An isoleucine on the edge of a β-sheet sits at the centre of this site, offering both a backbone to pair with and a greasy side chain to cover. The target is a universal stress protein from Chlorobiales, and the binder is a 69-residue minibinder.

Target sequence: MIKIQRILCPVDFSEASRNAVRYAHEFAKGMGSSLVLLNVVEPRPMAVDMSLSYVPLEEDLEKAAREDLEEIIKTEREQGVEVEAEVEIGTPSEVIISKSRERDVNLIILGSHGKTGLSRLLMGSVAESVVRKAACPVLIVKAEEKEFIEENE

Starting binder: MSILEQILEMLKKMKEKGQNALVFLPSDDDDDDDDDVILKAFSVDDNGEVVNYTVRRDGKNGKIVIEPQ

Co-folded model of the target and the binder:
């Protein structure tokens, strides 16, 4: 039986990634797939010095990301979606590709901001690298700009 | 129903809700069909019909270009 069993959806908590999660929710629910939400924390070369008593560390960034993902996961589980959260440190495109292979992911769903038309999709370097290297289909969801324009009742 | 048909069915449902998405297919083993063609992709139009795209690299600036077939 050929089936979409596992969907990977990277989350950076931007509006585009929030839209991608909504899209991934509908796919997971409609197909009975499990959903993996992945946040990638980039290691940052910070010139940490004596100017700060304590600088937020990668541990603090990971903890904050986990807490934010937990909120999303609670909502997804309440709606009947099987979901897992993962937080990893590394280069986003490399982590996404590695995780997709490690977990035998069948579909990757990414968010993107775009202008009119699908041919004008704005792909950052992460999305471009993922699209080129993934061994499974990659779905890019274009964020609608209507959230910045008031809708009539 | 195949994986692609399942994706297409969901694309049609999401398109009716005003959501736009483009699906990129993994590369075949024939990377040498065209120097500039990298991947194939598809979506659905306002009529619910499949639209196929080619994804290639612009040789002048190295950026990705997505063109309907």
């Amino acid at each position: 039986m050929i089936k979409i069993q596992r969907i990977l959806c990277p989350v950076d908590f931007s509006e585009a990634s929030r839209n991608a999660v909504r899209y991934a929710h509908e796919f997971a629910k409609g197909m009975g797939s499990s959903l993996v939400l992945l946040n990638v924390v980039e290691p940052r070369p910070m010139a940490v010095d004596m100017s700060l008593s304590y600088v937020p560390l990668e541990e603090d960034l990971e903890k904050a990301a986990r807490e934010d993902l937990e909120e999303i996961i609670k909502t997804e589980r309440e709606q009947g979606v099987e979901v897992e959260a993962e937080v990893e440190i590394g280069t986003p495109s490399e982590v996404i590709i590695s995780k997709s292979r490690e977990r035998d992911v069948n579909l990757i769903i990414l968010g993107s901001h775009g202008k009119t038309g699908l041919s004008r999709l704005l792909m950052g370097s992460v999305a471009e690298s993922v699209v080129r290297k993934a061994a499974c289909p990659v779905l890019i969801v274009k964020a609608e700009e209507k959230e910045f324009i008031e809708e009539n009742e | 129903m195949s994986i692609l048909e399942q994706i297409l069915e969901m694309l049609k449902k999401m398109k009716e809700k005003g959501q736009n998405a483009l699906v990129f297919l993994p590369s075949d083993d024939d990377d040498d069909d065209d120097d500039d063609v990298i991947l194939k992709a598809f979506s659905v139009d306002d009529n619910g019909e499949v639209v196929n795209y080619t994804v290639r690299r612009d040789g002048k600036n190295g950026k990705i270009v997505i063109e309907p077939q």

All structures and changes in binding here come from computation, not measurement.

That isoleucine is target Ile140. The binder's first strand pairs with it and with target Val138, while the binder's helix lies across target Ile4, Tyr23 and Phe27. Later strands reach target Glu128, Val131 and Arg132. Each candidate makes swaps in the parent, meaning the best design so far. Residues are the binder's unless marked as the target's.

Candidate 1 has proline in place of Met10, glutamate in place of Gln19, leucine in place of Phe24 and valine in place of Ile66. Met10 touches target Glu26, Phe27 and Met31; Gln19, target Asn19 and Tyr23; and Phe24, target Leu121, Met123, Val131 and Ile140. As a result of these swaps, predicted affinity is lost. Pro10 keeps only target Phe27, and Leu24 misses target Leu121 and Met123. Thinner packing and a proline within the helix may both contribute.

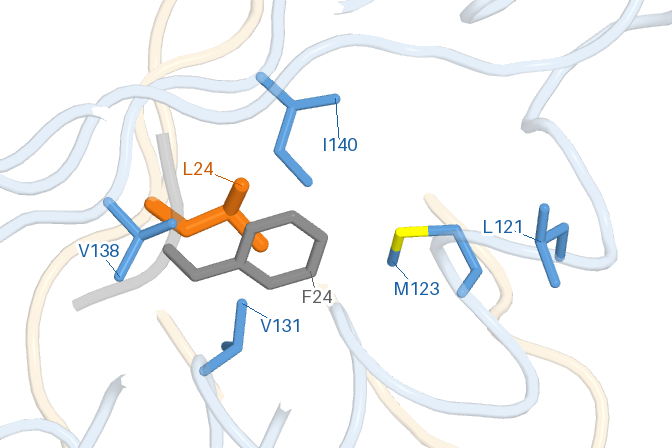
Leucine (orange) in place of Phe24 (gray), with target Leu121, Met123, Val131 and Ile140 (blue). Only one of the repeated predictions is pictured each time, with dashes for its possible hydrogen bonds; only those that persist from model to model count as bonds in the text.

Candidate 2 puts arginine in place of both Leu11 and Lys17, glycine in place of Leu22 and aspartate in place of Arg57. The first two graze the target, Leu22 pairs with target Ile140, and Arg57 lies near target Arg132. Modelled engagement wanes sharply. No reliable pose emerges, so a floppy strand or a poorly accommodated charge is only a guess.

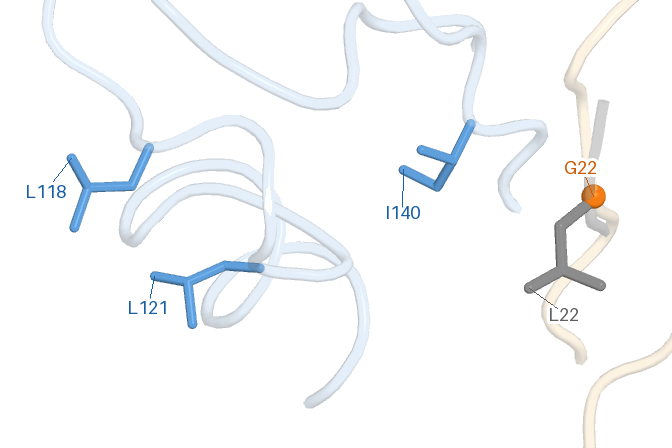
Glycine in place of Leu22, with target Leu118, Leu121 and Ile140.

Candidate 3 has glutamine in place of Met1, which brushes target Ile2. If we introduce it, we see tighter predicted binding, and this becomes the parent. Gln1 still only brushes that residue, while Met14 gains target Phe27 and Met10 loses target Glu26. These small shifts don't clearly explain the gain.

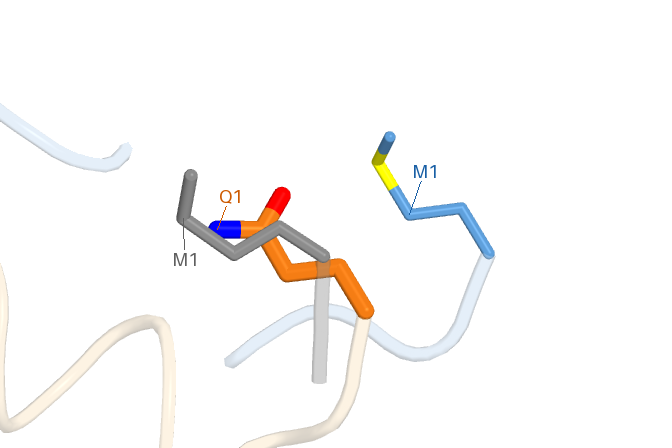
Glutamine in place of the binder's Met1, beside the target's Met1.

Candidate 4 puts methionine in place of Gln19, a loop residue resting on target Tyr23. As a result, predicted affinity is neither gained nor lost, and the parent stays. Met19 keeps that contact and adds target Arg22, so extra packing here seems to be worth little.

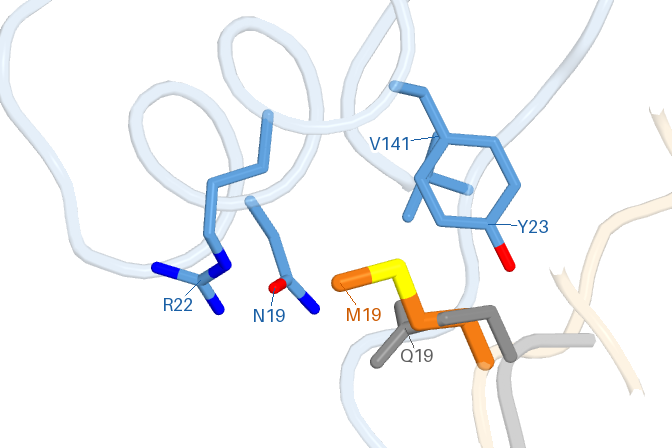
Methionine in place of Gln19, with target Asn19, Arg22 and Tyr23.

Candidate 5 has leucine in place of Ile64, which meets target Met123 and Glu128 from the fourth strand. Computed engagement persists essentially unchanged. Leu64 holds both contacts and reaches target Arg132, suggesting that either isomer fills the space adequately.

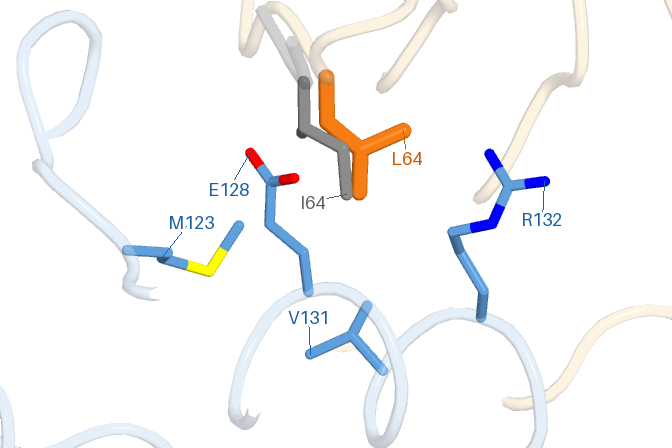
Leucine in place of Ile64, with target Met123, Glu128 and Arg132.

Candidate 6 puts glutamate in place of Asp31, in an acidic loop and without a lasting target contact. If we make this swap, predicted binding holds steady. Glu31 finds no partner either, as you might expect from a slightly longer side chain of the same charge.

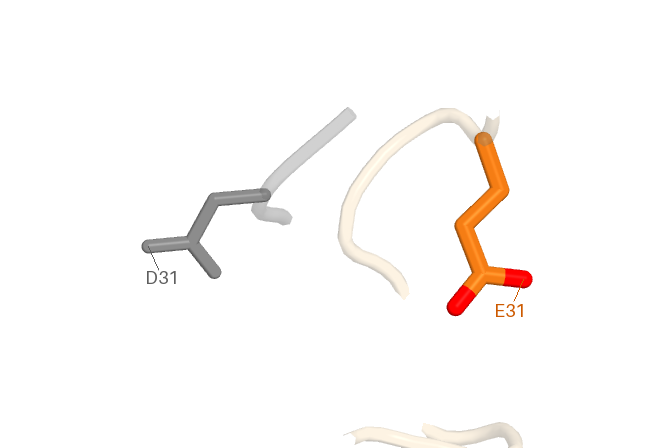
Glutamate in place of Asp31, with the old binder laid onto the new pose.

Candidate 7 has asparagine in place of the same unpartnered Asp31. The result is neither a gain nor a loss in predicted affinity. Asn31 also forms no stable contact, so this particular charge appears dispensable.

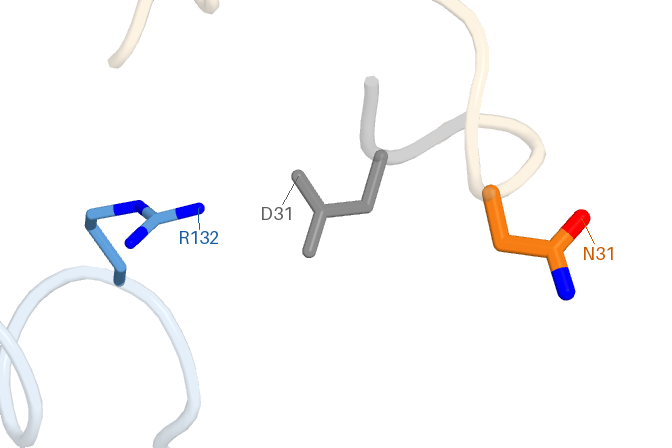
Asparagine in place of Asp31, with target Arg132.

Candidate 8 combines lysine in place of Leu11, tyrosine in place of Phe24, glutamate in place of Asp32 and aspartate in place of Ser43. Leu11 skims target Tyr23, Phe27 and Leu139, Phe24 covers target Met123, Val131 and Ile140, and the others lack steady contacts. Modelled engagement wanes. Tyr24 preserves the ring's contacts, Lys11 lies against target Leu139, and Ile64 loses target Met123. Polar groups on greasy surfaces may be costly, but no swap is isolated here.

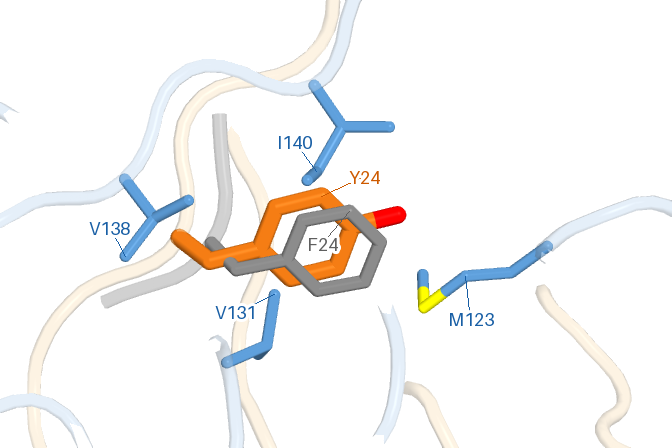
Tyrosine in place of Phe24, with target Met123, Val131 and Ile140.

Candidate 9 puts glutamate in place of Leu22, Asp33 and Lys63, and leucine in place of Pro26. Leu22 pairs with target Ile140, Pro26 nestles against target Ala135, Cys136 and Pro137, and Lys63 grazes target Glu128. With these introduced, we see looser predicted binding. The pose moves: Glu22 pairs and forms a salt bridge with target Lys142, while Leu26 takes over the backbone bond to target Val138. The strand seems to slip by two residues, which the new salt bridge apparently cannot repay.

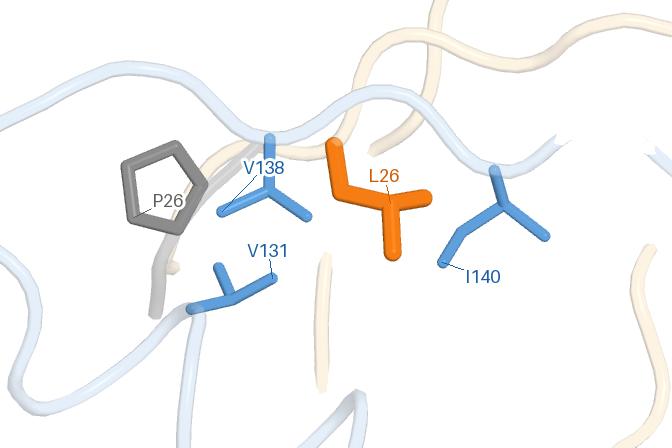
Leucine in place of Pro26, with target Val131, Val138 and Ile140 and the old binder laid onto the new pose.

Candidate 10 has leucine in place of Ile3, which touches target Ile2 and Ile4 from the start of the helix. As a result, computed affinity stays about level. Leu3 trades target Ile2 for target Pro137, plausibly an even exchange of hydrophobic surface.

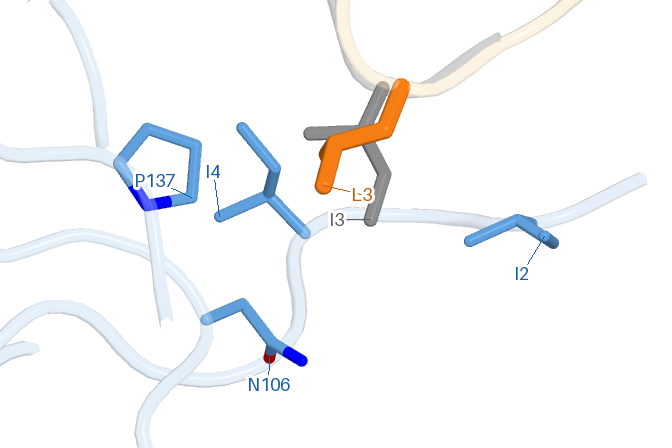
Leucine in place of Ile3, with target Ile2, Ile4 and Pro137.

Candidate 11 carries tyrosine in place of Asn20, threonine in place of Val23, glutamate in place of Asp31 and methionine in place of Tyr53. Only the first two have steady partners, the backbone of target Lys142 and target Leu139 respectively. Predicted engagement wanes greatly. Tyr20 keeps its backbone bond, but Thr23 hardly reaches target Leu139. A hydroxyl where valine offers a methyl is a reasonable suspect, though the other swaps may share the cost.

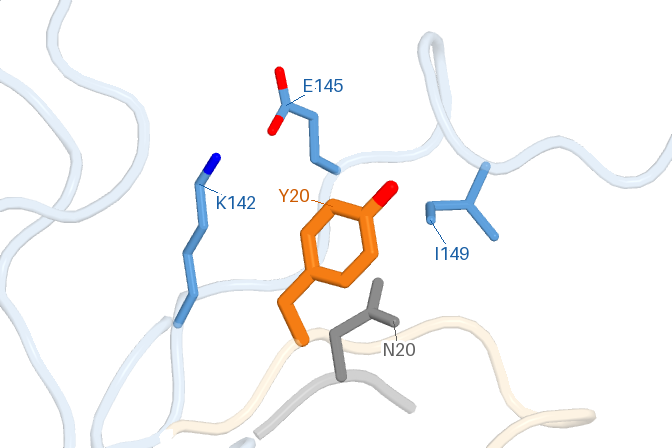
Tyrosine in place of Asn20, with target Lys142, Glu145 and Ile149.

Candidate 12 has threonine in place of Met10, histidine in place of Leu11, tyrosine in place of Asp46 and asparagine in place of Lys63. Met10 lies on target Phe27, Gly30 and Met31, while the others touch lightly at most. If we introduce all four, we see much looser predicted binding. Thr10 meets target Glu26 and Phe27 but misses target Gly30 and Met31, and His11 hydrogen-bonds to target Tyr23. This helix face probably suffers from becoming more polar.

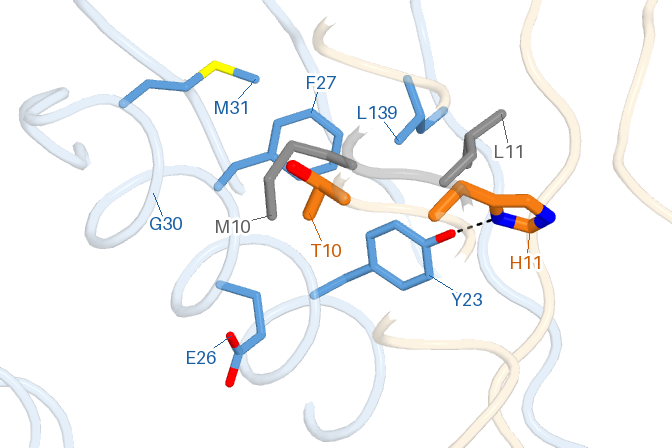
Threonine in place of Met10 and histidine in place of Leu11, with target Tyr23, Phe27 and Met31.

Candidate 13 puts alanine in place of Ile7, a helix residue pressed against target Ile4 and Pro137. As a result of this one swap, predicted affinity is lost. Ala7 reaches neither and merely skims target Phe27. A lone methyl is probably too small to fill this hydrophobic space.

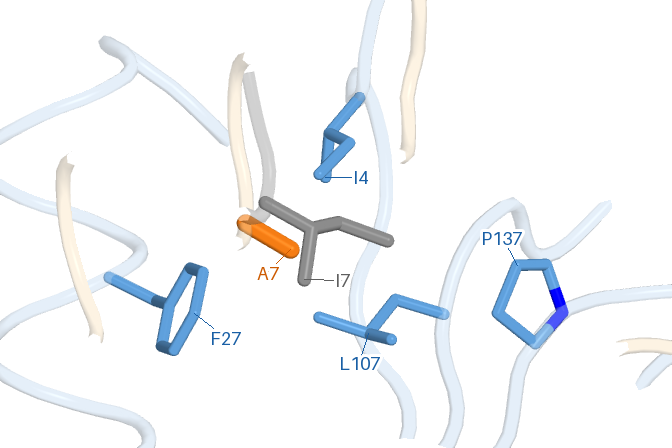
Alanine in place of Ile7, with target Ile4, Phe27, Leu107 and Pro137.

Candidate 14 has asparagine in place of Arg57, whose positive charge sits near that of target Arg132. Modelled engagement persists about unchanged. Asn57 hydrogen-bonds to that arginine, which looks friendlier, so the original repulsion may be weak or offset by nearby acidic groups.

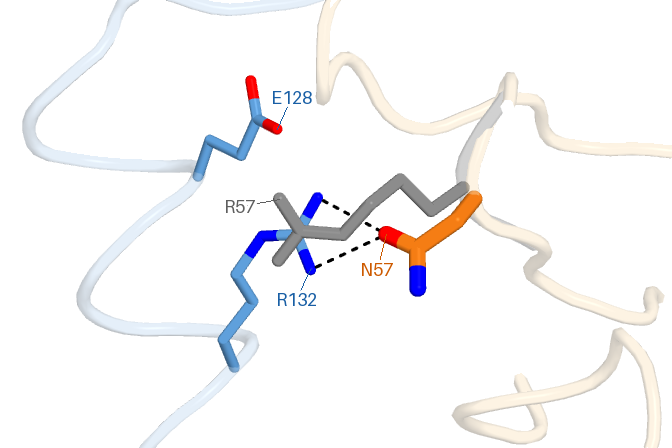
Asparagine in place of Arg57, with target Glu128 and Arg132.

Candidate 15 puts aspartate in place of Ser43, a second-strand residue with no regular target partner. If we make the swap, predicted binding loosens. Asp43 has no partner either, although Val23 loses target Leu139. Direct contacts don't explain this; aspartate's poor fit in strands might. The same swap could account for the loss in candidate 8.

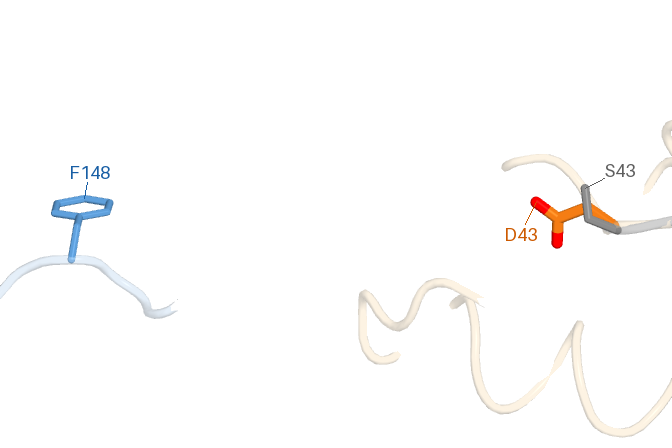
Aspartate in place of Ser43, with target Phe148.

Candidate 16 combines tyrosine in place of Asn20, leucine in place of Ala21, asparagine in place of Arg57 and lysine in place of Ile64. Asn20 pairs with target Lys142, Ala21 tucks against target Tyr23 and Leu139, Arg57 neighbours target Arg132, and Ile64 meets target Met123 and Glu128. As a result, a great deal of predicted affinity is lost. The binder shifts, with Tyr20 taking alanine's spot, Leu21 pairing with target Ile140, and Lys64 forming a salt bridge with target Glu128. Added bulk may push the strand out of register.

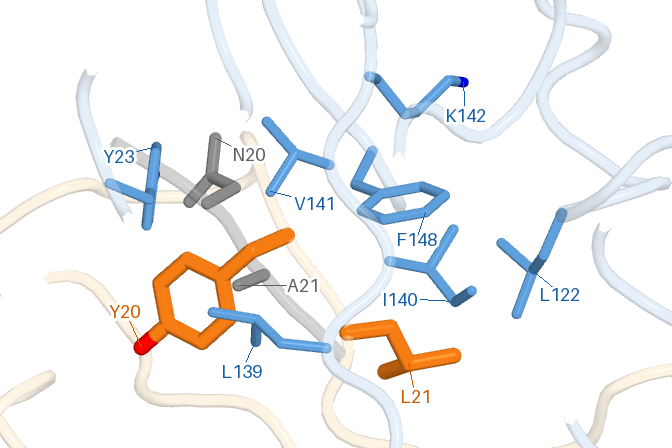
Leucine in place of Ala21 and tyrosine in place of Asn20, with target Tyr23, Leu139, Ile140 and Lys142.

Candidate 17 has glutamate in place of Lys17 and Asp32, methionine in place of Leu22 and leucine in place of Phe24. In this parent Lys17 forms a salt bridge with target Glu26, Leu22 pairs with target Ile140, and Phe24 covers target Met123, Val131 and Ile140. Computed engagement wanes. Met22 adds target Leu118, but the salt bridge disappears and Leu24 again falls short of target Met123. Either loss could matter.

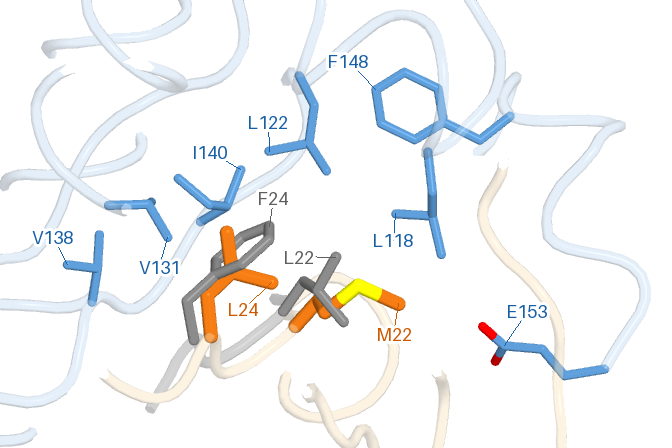
Leucine in place of Phe24 and methionine in place of Leu22, with target Leu118, Val131 and Ile140.

Candidate 18 puts lysine in place of Phe24, the ring over target Met123, Val131 and Ile140. If we introduce it, we see far looser predicted binding. Lys24 keeps the backbone bond to target Val138 but none of the packing. Strand pairing alone seems insufficient without a nonpolar side chain covering this patch.

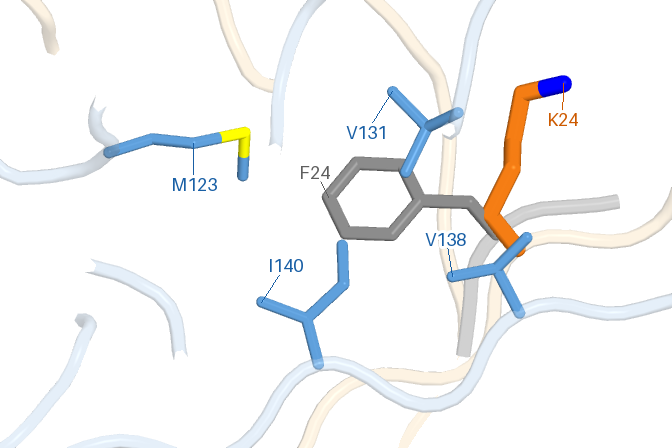
Lysine in place of Phe24, with target Met123, Val131, Val138 and Ile140.

Candidate 19 has methionine in place of Leu11 and Leu22, phenylalanine in place of Val37 and proline in place of Gly59. Leu11 skims target Tyr23, Phe27 and Leu139, Leu22 pairs with target Ile140, and the two loop residues lack steady partners. As a result of these swaps, predicted affinity is gained, and all four are kept. Met11 settles on target Leu139, Met22 adds target Leu121 while staying paired, and Pro59 remains clear of the target. Phe37 lies against target Arg132, which also gains a salt bridge from Asp34. Broader packing around an intact strand probably helps, though no swap can claim the credit alone.

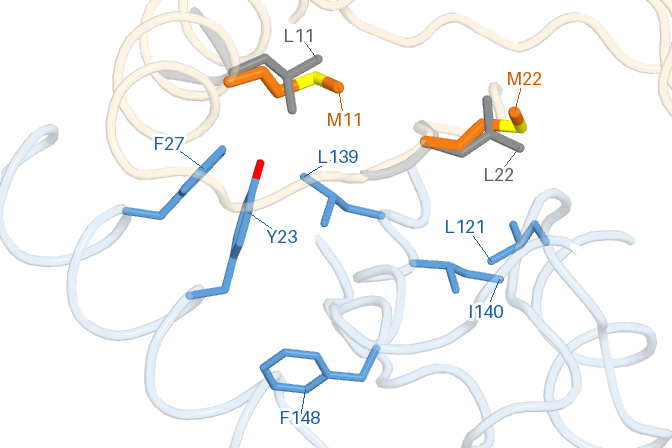
Methionine in place of Leu22 and Leu11, with target Leu121, Leu139 and Ile140.

That makes candidate 19 the overall best, carrying Gln1, Met11, Met22, Phe37 and Pro59. Its interface is modelled with confidence, and its predicted binding is far better than the starting design's.

Final binder: QSILEQILEMMKKMKEKGQNAMVFLPSDDDDDDDDDFILKAFSVDDNGEVVNYTVRRDPKNGKIVIEPQ

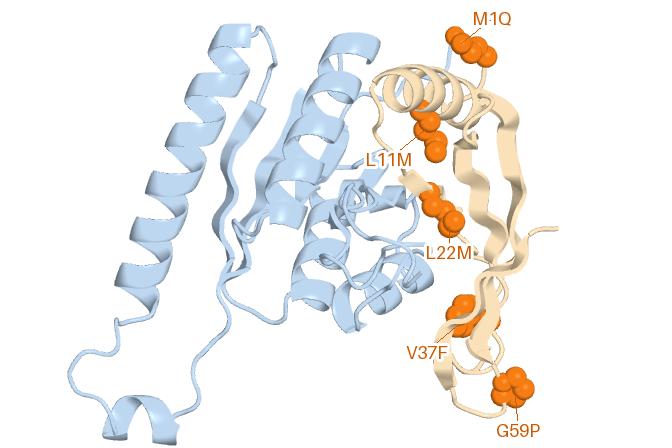
The final complex, with the target pale blue, the binder pale orange and side chains that differ from the start as orange spheres.

For this target, the predictions favor a strand held in register, with the backbones of binder positions 20, 22 and 24 paired to target Lys142, Ile140 and Val138. Position 24 does best with phenylalanine over target Met123, Val131 and Ile140, though tyrosine and leucine are never tested alone. Grouped swaps also suggest keeping position 21 small, 23 nonpolar and 26 proline.

On the helix, they favor a substantial hydrophobe at 7, accept isoleucine or leucine at 3, and are compatible with methionines at 10, 11 and 14 around target Phe27 and Leu139. The best design also has methionine at 22, lysine facing target Glu26, and an aromatic ring and an acid beside target Arg132, none individually tested.

The clearest things to avoid are lysine at 24, alanine at 7 and aspartate at 43. Proline or polar residues on the helix's greasy face and glycine in the pairing strand are suspect too, while an extra peripheral contact at 19, 57 or 64 does little for predicted binding.